Side-chain changes in an antibody against a cupin domain protein

An arginine on a loop stood out in the modelled binding site, with side chains from both antibody chains gathered around it. It belonged to the target, a cupin type-1 domain-containing protein from Pseudomonadota.

Target sequence: MILHSFNGSTSAPSGCKPEDNYWLLVGQSGTALEPTNERSRVLVKFDVSVVGLGLHCHNPVENTLLILEGDLRDVEWKQHS

Starting antibody Fv: VH: QVQLQESGPGLVKPSETLSLTCTVSGFSISNNDLHWVRQAPGKGLEWLGVILINGKTNYNTPFTSRLTISVDTSKNQFSLKLSSVTAADTAVYYCAREFQLYFDHWGQGTLVTVSS VL: EIVLTQSPDFQSVTPKEKVTITCRASQSIGKKFHWYQQKPDQSPKLLIKHATVLESGIPSRFSGSGSGTDFTLTINSLEAEDAATYYCQQTHSALWTFGQGTKLEIK

A model of the two together, with the target as the first chain:
């Protein structure tokens, strides 16, 4: 699956600090590790290093974030196979 | 820079509605899950509720009949209304931004006193 | 409702000492658990997220441990500026809750 937006937007807000710029992940791929939770979020492990982009990634499972399900797109094959 | 600031009347009469606004900057309210927390004088923190990005709300059990959290995206603000207040509702009220199931930023808090 | 019970309620401590604060959850919550610090007349501040992860900018003398029901905040060499009230929080359930708080004072 690919991240299409972050929290409903494709670009960072004005004045966003580099360490808060999670929109750098837009276009990146990852794998859902858990089903959508009651707050419409999916635990996603990214293929790219989130910390390597200068971002914080602090869930117990490495390189994961809780991603709004509406921010994700099914691409090619992963969730339909 | 991410900032949250509570505003509203500091004094509310019993049985009336407490109404507060949180004004935010450095982020959009439409892209964040946003919370209210309160603290009675000399007491601990009490979670009141949340408004999610999709507009769904979830309120702490004692407040389900009295609490309304809403957003005004045009002003980058979200608000709290608590109806039928008593002296037990006297507290400092905080707005807070959620990231990844924790509060990464808090407002400075505003004291609301419920008194005749 | 998930109840968080902190211990102790209050502790008077000398600088440079090791301080341990515990928090027990009424049911298993994994690591959906966080610690906040609140100094007098200030907003709470995040210290530890997801039980064990130190927030950026927080001194390394702070650490967190635990999973499930039993959680610990440790301050390895207390500084005078650490006088504050500490709160645990769970975010496992839809109804988020805080512990009752632990007040630390400097002796």
């Amino acid at each position: 699956m690919i991240l299409h937006s972050f929290n409903g937007s494709t670009s960072a807000p004005s004045g966003c600090k580099p360490e808060d710029n999670y929109w750098l992940l837009v276009g990146q791929s990852g794998t859902a590790l858990e089903p959508t939770n009651e707050r419409s979020r999916v635990l996603v492990k990214f293929d790219v290093s989130v910390v390597g982009l200068g971002l914080h990634c602090h869930n117990p499972v490495e390189n994961t974030l809780l991603i709004l399900e509406g921010d994700l797109r099914d691409v090619e094959w992963k969730q339909h196979s | 820079q991410v900032q949250l600031q509570e505003s509203g009347p500091g004094l509310v009469k019993p049985s009336e509605t407490l109404s507060l606004t949180c004004t935010v900057s450095g982020f959009s309210i439409s892209n964040n899950d946003l919370h209210w927390v309160r603290q009675a004088p000399g007491k601990g923190l009490e979670w009141l509720g949340v408004i999610l990005i999709n507009g769904k709300t979830n309120y702490n059990t004692p407040f389900t009949s009295r609490l309304t959290i809403s957003v005004d995206t045009s002003k980058n603000q979200f608000s709290l209304k608590l109806s039928s207040v008593t002296a037990a509702d006297t507290a400092v009220y905080y707005c807070a931004r959620e990231f990844q199931l924790y509060f990464d930023h808090w407002g400075q808090g505003t004291l609301v006193t419920v008194s005749s | 409702e998930i109840v968080l019970t902190q211990s102790p309620d209050f502790q008077s401590v000398t600088p440079k000492e090791k301080v341990t604060i515990t928090c027990r959850a009424s049911q298993s919550i994994g690591k959906k658990f966080h610690w906040y610090q609140q100094k007098p007349d200030q907003s709470p501040k995040l210290l530890i997220k997801h039980a064990t992860v130190l927030e950026s900018g927080i001194p390394s003398r702070f650490s967190g441990s635990g999973s499930g029901t039993d959680f610990t905040l440790t301050i390895n060499s207390l500084e005078a500026e650490d006088a504050a009230t500490y709160y645990c929080q769970q975010t496992h359930s839809a109804l988020w809750t805080f512990g009752q708080g632990t007040k630390l004072e400097i002796k």

Nothing was measured in the lab: every structure and outcome came from a predictive model. Numbering runs sequentially along each chain, not by an antibody scheme.

At the start, that arginine, target Arg39, formed salt bridges with heavy-chain Asp33 and Glu98 and lay against heavy-chain Leu52 and light-chain Trp96. Each variant was built on the current lead, initially this design.

1. Heavy-chain Val50Gln with light-chain Ala94Val made the antibody far more likely to bind, by the model. The glutamine hydrogen-bonded to target Arg39, which the old valine had only grazed. Light-chain residue 94 stayed against target Glu38 but lost its backbone hydrogen bond, while heavy-chain Lys56 gained one to that glutamate's backbone. Better polar pairing with this loop may have helped, though neither change was isolated. This became the current lead.

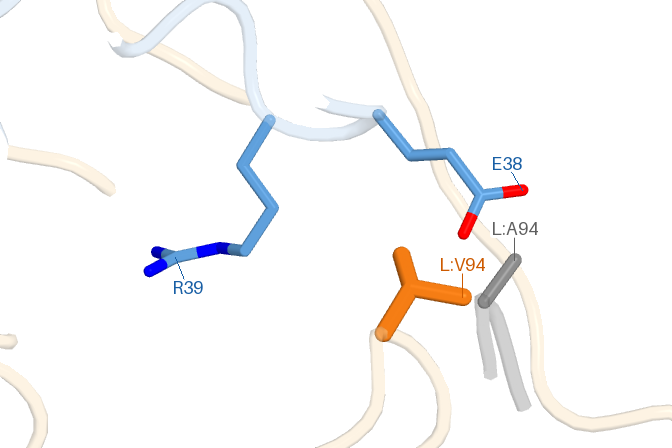
Light-chain Ala94Val, with the old side chain in gray, the new in orange, and target Glu38 and Arg39 in blue. Here and below, any dashes link polar atoms that lie close in one sampled model; a bond that most other predictions lack is treated as absent in the text.

2. Heavy-chain Asp33Ser and Tyr102Leu were predicted to be severely damaging. The aspartate had paired with target Arg39 and Arg41, whereas the tyrosine hardly reached target Asp20. The model could not place this variant reliably, plausibly because the arginines had lost a countercharge.

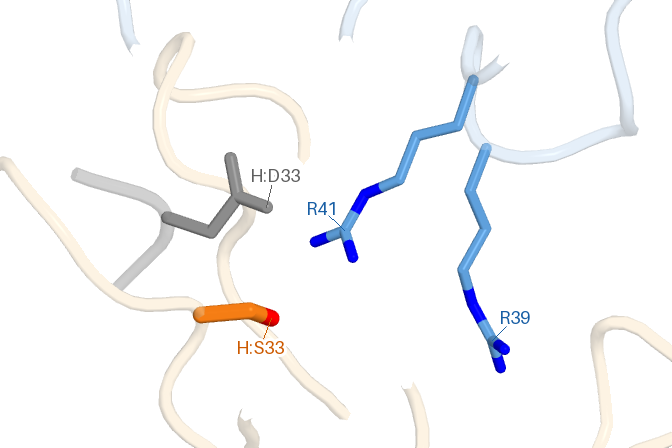
Heavy-chain Asp33Ser with target Arg39 and Arg41.

3. With heavy-chain Asn31His, Asn58Ile and Gln100Pro, modelled binding became much less likely. The histidine added packing on target Gly8 and Ser9, and the isoleucine on target Arg39. However, the proline gave up glutamine's contact with target Tyr22, and neighbouring heavy-chain Phe99 left target Phe6. Proline's constrained backbone may have distorted CDR-H3.

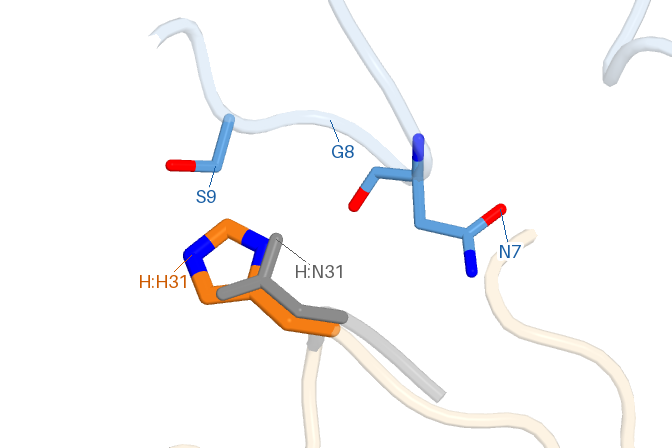
Heavy-chain Asn31His beside target Asn7, Gly8 and Ser9.

4. Heavy-chain Asn31Gln, Leu52Phe and Tyr102Ala, plus light-chain Ser56Asp, were predicted to be very damaging. The pose shifted: light-chain residue 56 moved from target Lys17 to His56, CDR-H3 met target His58, and CDR-H2 lost hydrogen bonds to target Glu38 and Ser40. No single change could be blamed.

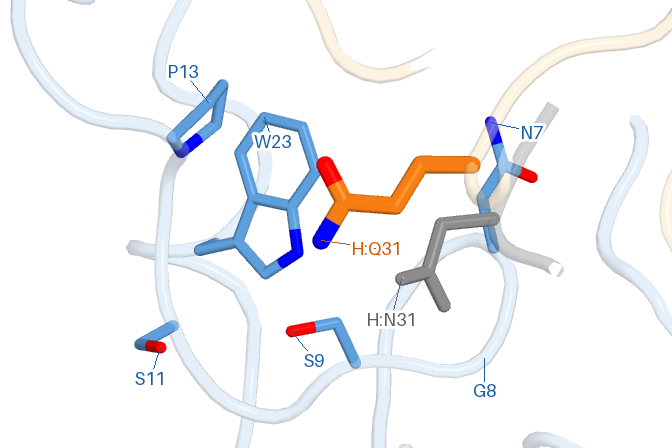
Heavy-chain Asn31Gln near target Asn7, Gly8 and Ser9.

5. A variant carrying heavy-chain Glu98Trp and Phe99Tyr with light-chain Ser56Gln and Val94Lys was far less likely to bind, by the model. No dependable pose emerged. Replacing an acidic partner of target Arg39 with a bulky ring was a likely cause, although the added tyrosine hydroxyl might also have disturbed packing around target Phe6, Tyr22 and Trp23.

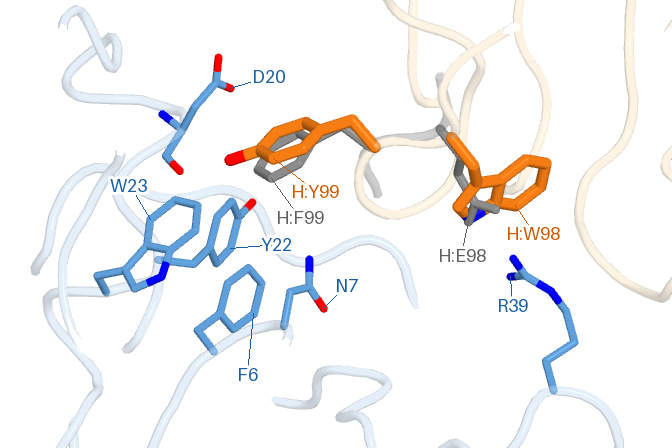
Heavy-chain Phe99Tyr and Glu98Trp laid onto the earlier design's pose, with target Phe6, Tyr22, Trp23 and Arg39.

6. Pairing heavy-chain Asn31Thr with Asn58Arg was highly damaging in the prediction. The model settled on no convincing complex. Heavy-chain Asn31 had hydrogen-bonded to the backbone of target Asn7, and heavy-chain Asn58 had sat near target Arg39, so a lost bond or repulsion between arginines could have been responsible.

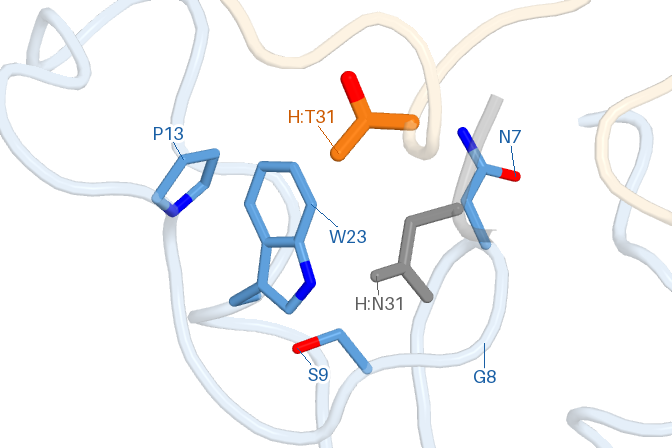
Heavy-chain Asn31Thr with target Asn7, Gly8 and Ser9.

7. Heavy-chain Asn31His and Leu101Tyr, plus light-chain Gly30Glu and Val53Ile, were predicted to be advantageous. Where leucine had made only glancing contact, tyrosine rested against target Arg39, Arg41 and Leu66, and aromatic rings generally pack well with arginine. The histidine traded a hydrogen bond to target Asn7 for packing on Gly8 and Ser9, the glutamate reached target Pro60, and the isoleucine stayed on target His56. Broader packing probably helped, and all four changes entered the current lead.

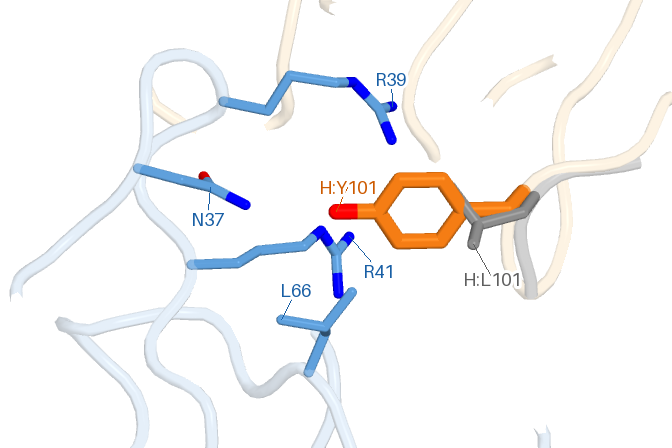
Heavy-chain Leu101Tyr among target Asn37, Arg39, Arg41 and Leu66.

8. Heavy-chain Glu98Pro with light-chain Lys32Glu and Ile53His left the antibody much less likely to bind, by the model. Its placement became uncertain. The proline removed an acid that had paired with target Arg39, and the charge reversal replaced a lysine hydrogen-bonded to target His58 and Asn59. Either loss could have mattered.

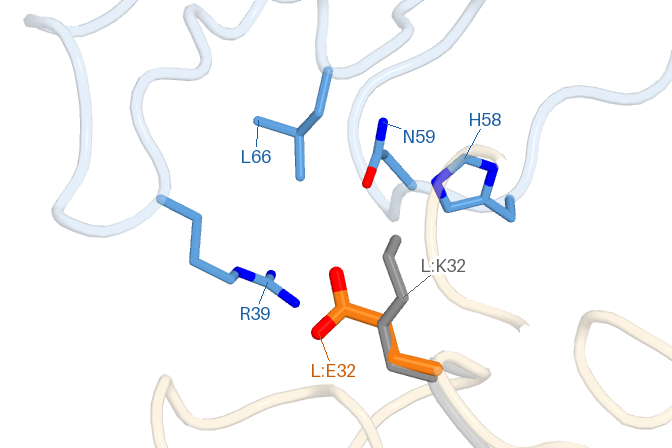
Light-chain Lys32Glu near target His58, Asn59 and Leu66.

9. For heavy-chain Asp33Gln with light-chain Trp96Glu, the predicted effect was severely damaging. The new glutamate formed a salt bridge with target Arg39 in place of tryptophan's packing, while the glutamine bonded to that arginine's backbone and gave up aspartate's ion pairs. Relocating the negative charge apparently could not replace the original arrangement of acid and ring.

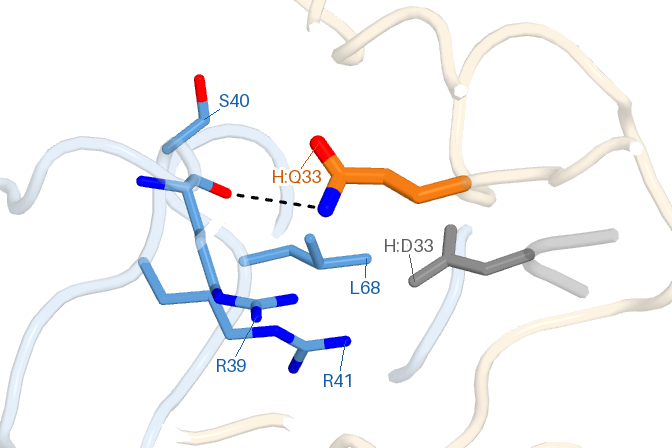
Heavy-chain Asp33Gln with target Arg39, Ser40, Arg41 and Leu68.

10. Heavy-chain His35Gln and Phe99Trp, combined with light-chain Lys32His and Lys49Tyr, made binding far less likely in the model. Tryptophan kept phenylalanine's contacts with target Phe6, Asp20 and Trp23 but missed Tyr22. The new histidine lost lysine's hydrogen bonds to target His58 and Asn59. The fit may have suffered at both patches.

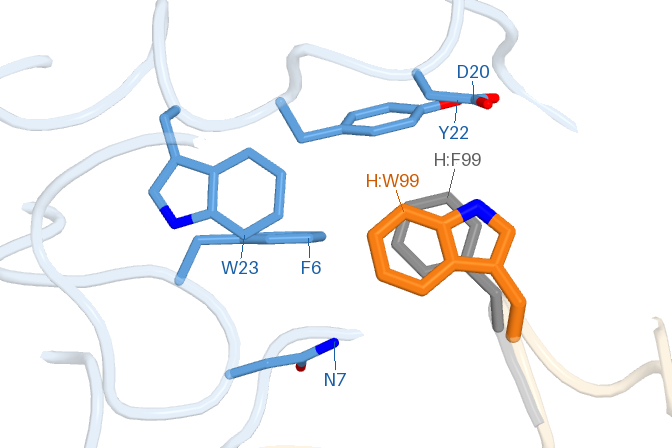
Heavy-chain Phe99Trp beside target Phe6, Asp20, Tyr22 and Trp23.

11. Heavy-chain Gln100Met with light-chain Ile29Val and Lys32Tyr left the antibody more likely to bind, by the model. Methionine, flexible and nonpolar, reached target Phe6 as well as Tyr22. The new tyrosine kept a hydrogen bond to target Asn59 and packed against it and Leu66, while the valine made no lasting contact. The added packing seemingly outweighed losses that included the bond from heavy-chain Gln50 to target Arg39. This variant became the current lead.

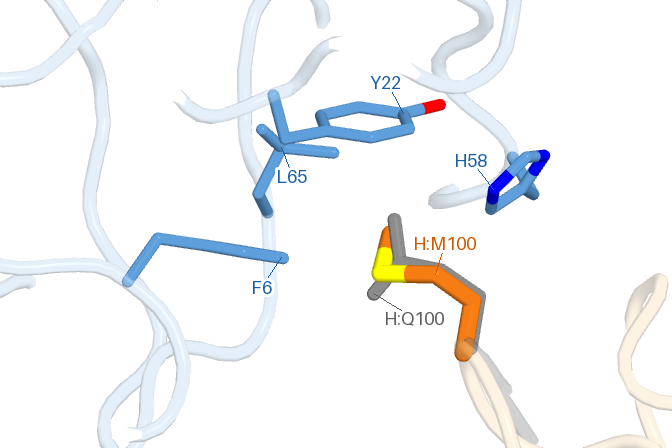
Heavy-chain Gln100Met with target Phe6, Tyr22, His58 and Leu65.

12. Heavy-chain His31Thr and Met100Trp with light-chain Lys49Asn were predicted to be damaging. Tryptophan touched more than methionine had, adding target Leu65 and Leu66, but heavy-chain Phe99 lost target Trp23. The threonine relinquished target Gly8 and Ser9, and the asparagine gave up a salt bridge to target Asp20. The larger ring apparently did not repay those losses.

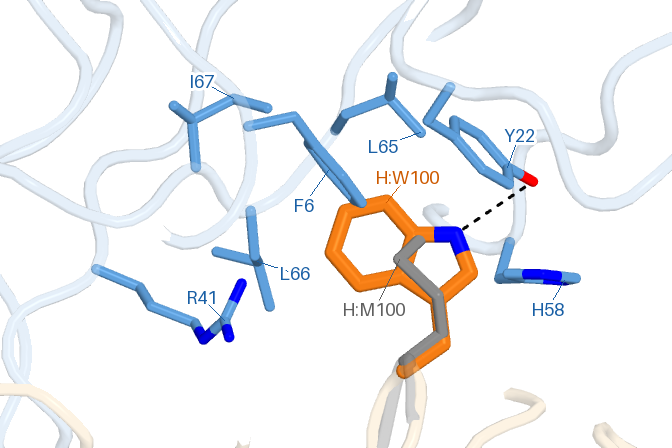
Heavy-chain Met100Trp among target Phe6, Tyr22, Leu65 and Leu66.

13. After heavy-chain His31Phe, Asp33Ser and Tyr102Trp, the model judged binding far less likely. It offered no trustworthy pose. As in variant 2, the acid facing target Arg39 and Arg41 was gone, which made it the main suspect, though the larger rings could have contributed.

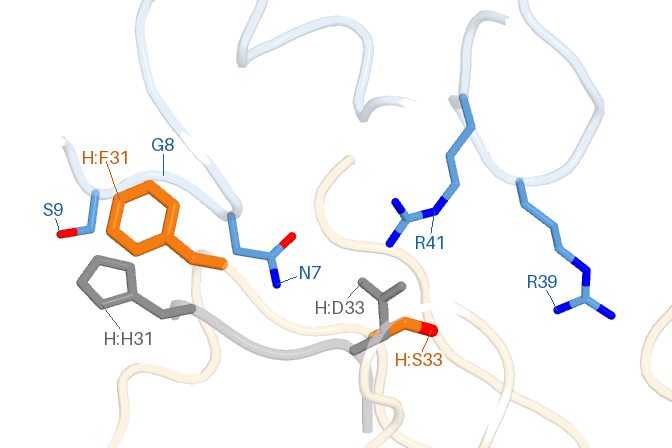
Heavy-chain His31Phe and Asp33Ser with target Gly8, Ser9, Arg39 and Arg41.

14. Together, heavy-chain Phe99His and Tyr101Trp were predicted to be very damaging. Tryptophan retained tyrosine's contacts and added target Arg41, but histidine held only target Asp20, losing Phe6, Tyr22 and Trp23. That suggested the smaller, more polar ring was a poor match for the target's aromatic patch.

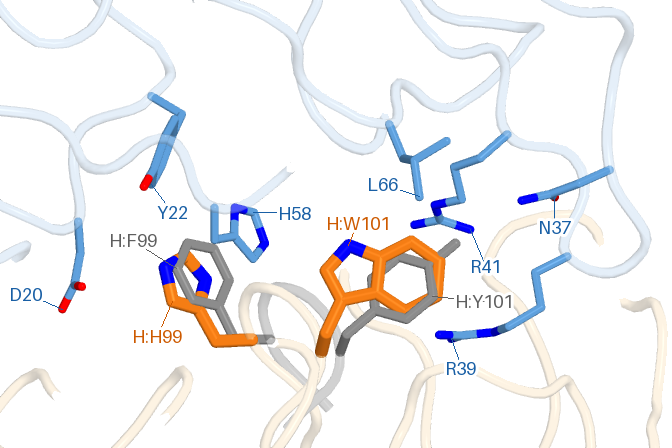
Heavy-chain Tyr101Trp and Phe99His with target Asp20, Tyr22, Arg39, Arg41 and Leu66.

15. The variant with heavy-chain Glu98Gln and Tyr101Gln and light-chain His50Ser was less likely to bind, by the model. Target Arg39 lost the tyrosine's packing and its salt bridges, even the one to unchanged heavy-chain Asp33. New hydrogen bonds to that arginine, and from the introduced serine to target His58, seemed an inadequate substitute.

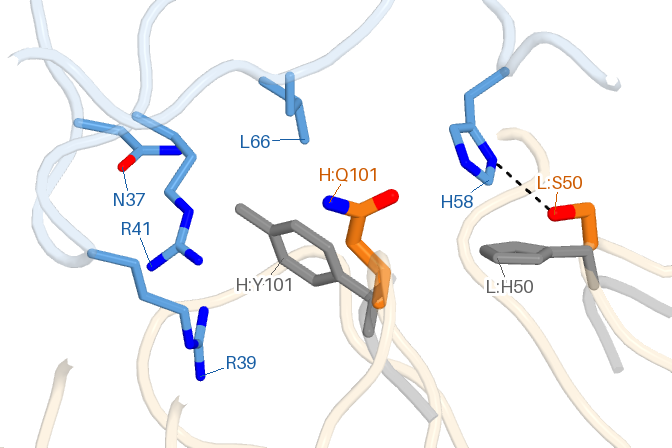
Heavy-chain Tyr101Gln and light-chain His50Ser near target Arg39, His58 and Leu66.

16. Heavy-chain Ile29Val and Asn58Ile, plus light-chain His92Asn and Val94Ala, were predicted to be tolerated, with little net effect. The new isoleucine exchanged a hydrogen bond to the backbone of target Glu38 for packing on Arg39, and alanine touched target Glu38 as valine had. The other two positions stayed clear of the target. The current lead was kept.

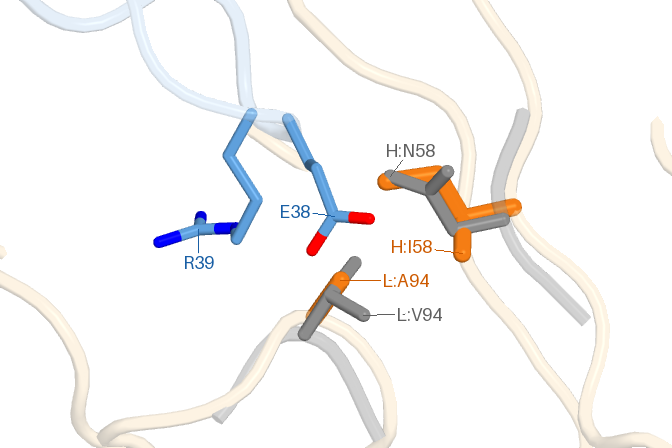
Heavy-chain Asn58Ile and light-chain Val94Ala beside target Glu38 and Arg39.

The best design overall was variant 11, which had a confidently modelled interface and was predicted to be far more likely to bind than the start. It carried heavy-chain Asn31His, Val50Gln, Gln100Met and Leu101Tyr, and light-chain Ile29Val, Gly30Glu, Lys32Tyr, Val53Ile and Ala94Val.

Final design: VH: QVQLQESGPGLVKPSETLSLTCTVSGFSISHNDLHWVRQAPGKGLEWLGQILINGKTNYNTPFTSRLTISVDTSKNQFSLKLSSVTAADTAVYYCAREFMYYFDHWGQGTLVTVSS VL: EIVLTQSPDFQSVTPKEKVTITCRASQSVEKYFHWYQQKPDQSPKLLIKHATILESGIPSRFSGSGSGTDFTLTINSLEAEDAATYYCQQTHSVLWTFGQGTKLEIK

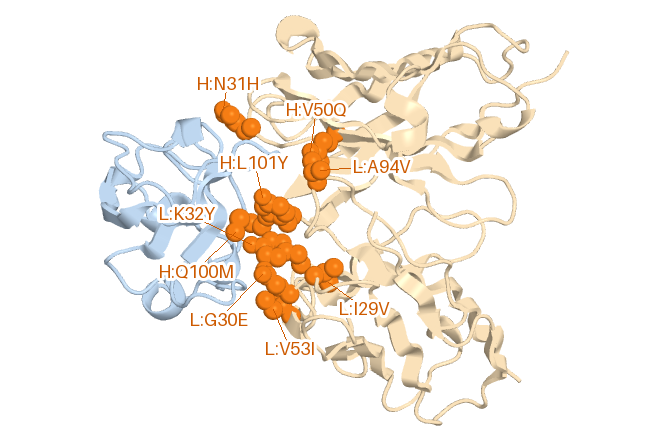
The whole final complex, with the target in pale blue, the antibody in pale orange, and side chains that differ from the start as orange spheres.

Because changes always came in groups, the preferences at individual positions remained inferences. Above all, the predictions favored acids at heavy-chain 33 and 98 facing the target's Arg39 and Arg41 patch, with heavy-chain Tyr101 and light-chain Trp96 supplying rings against Arg39. For target Phe6, Tyr22 and Trp23, they favored phenylalanine at heavy-chain 99 beside a flexible nonpolar residue such as methionine at 100. Heavy-chain His31 against target Gly8 and Ser9, and light-chain Tyr32 bonding to target Asn59, completed the preferred arrangement. The predictions argued against removing or relocating either acid, putting proline in CDR-H3, or replacing heavy-chain Phe99, even with another aromatic residue.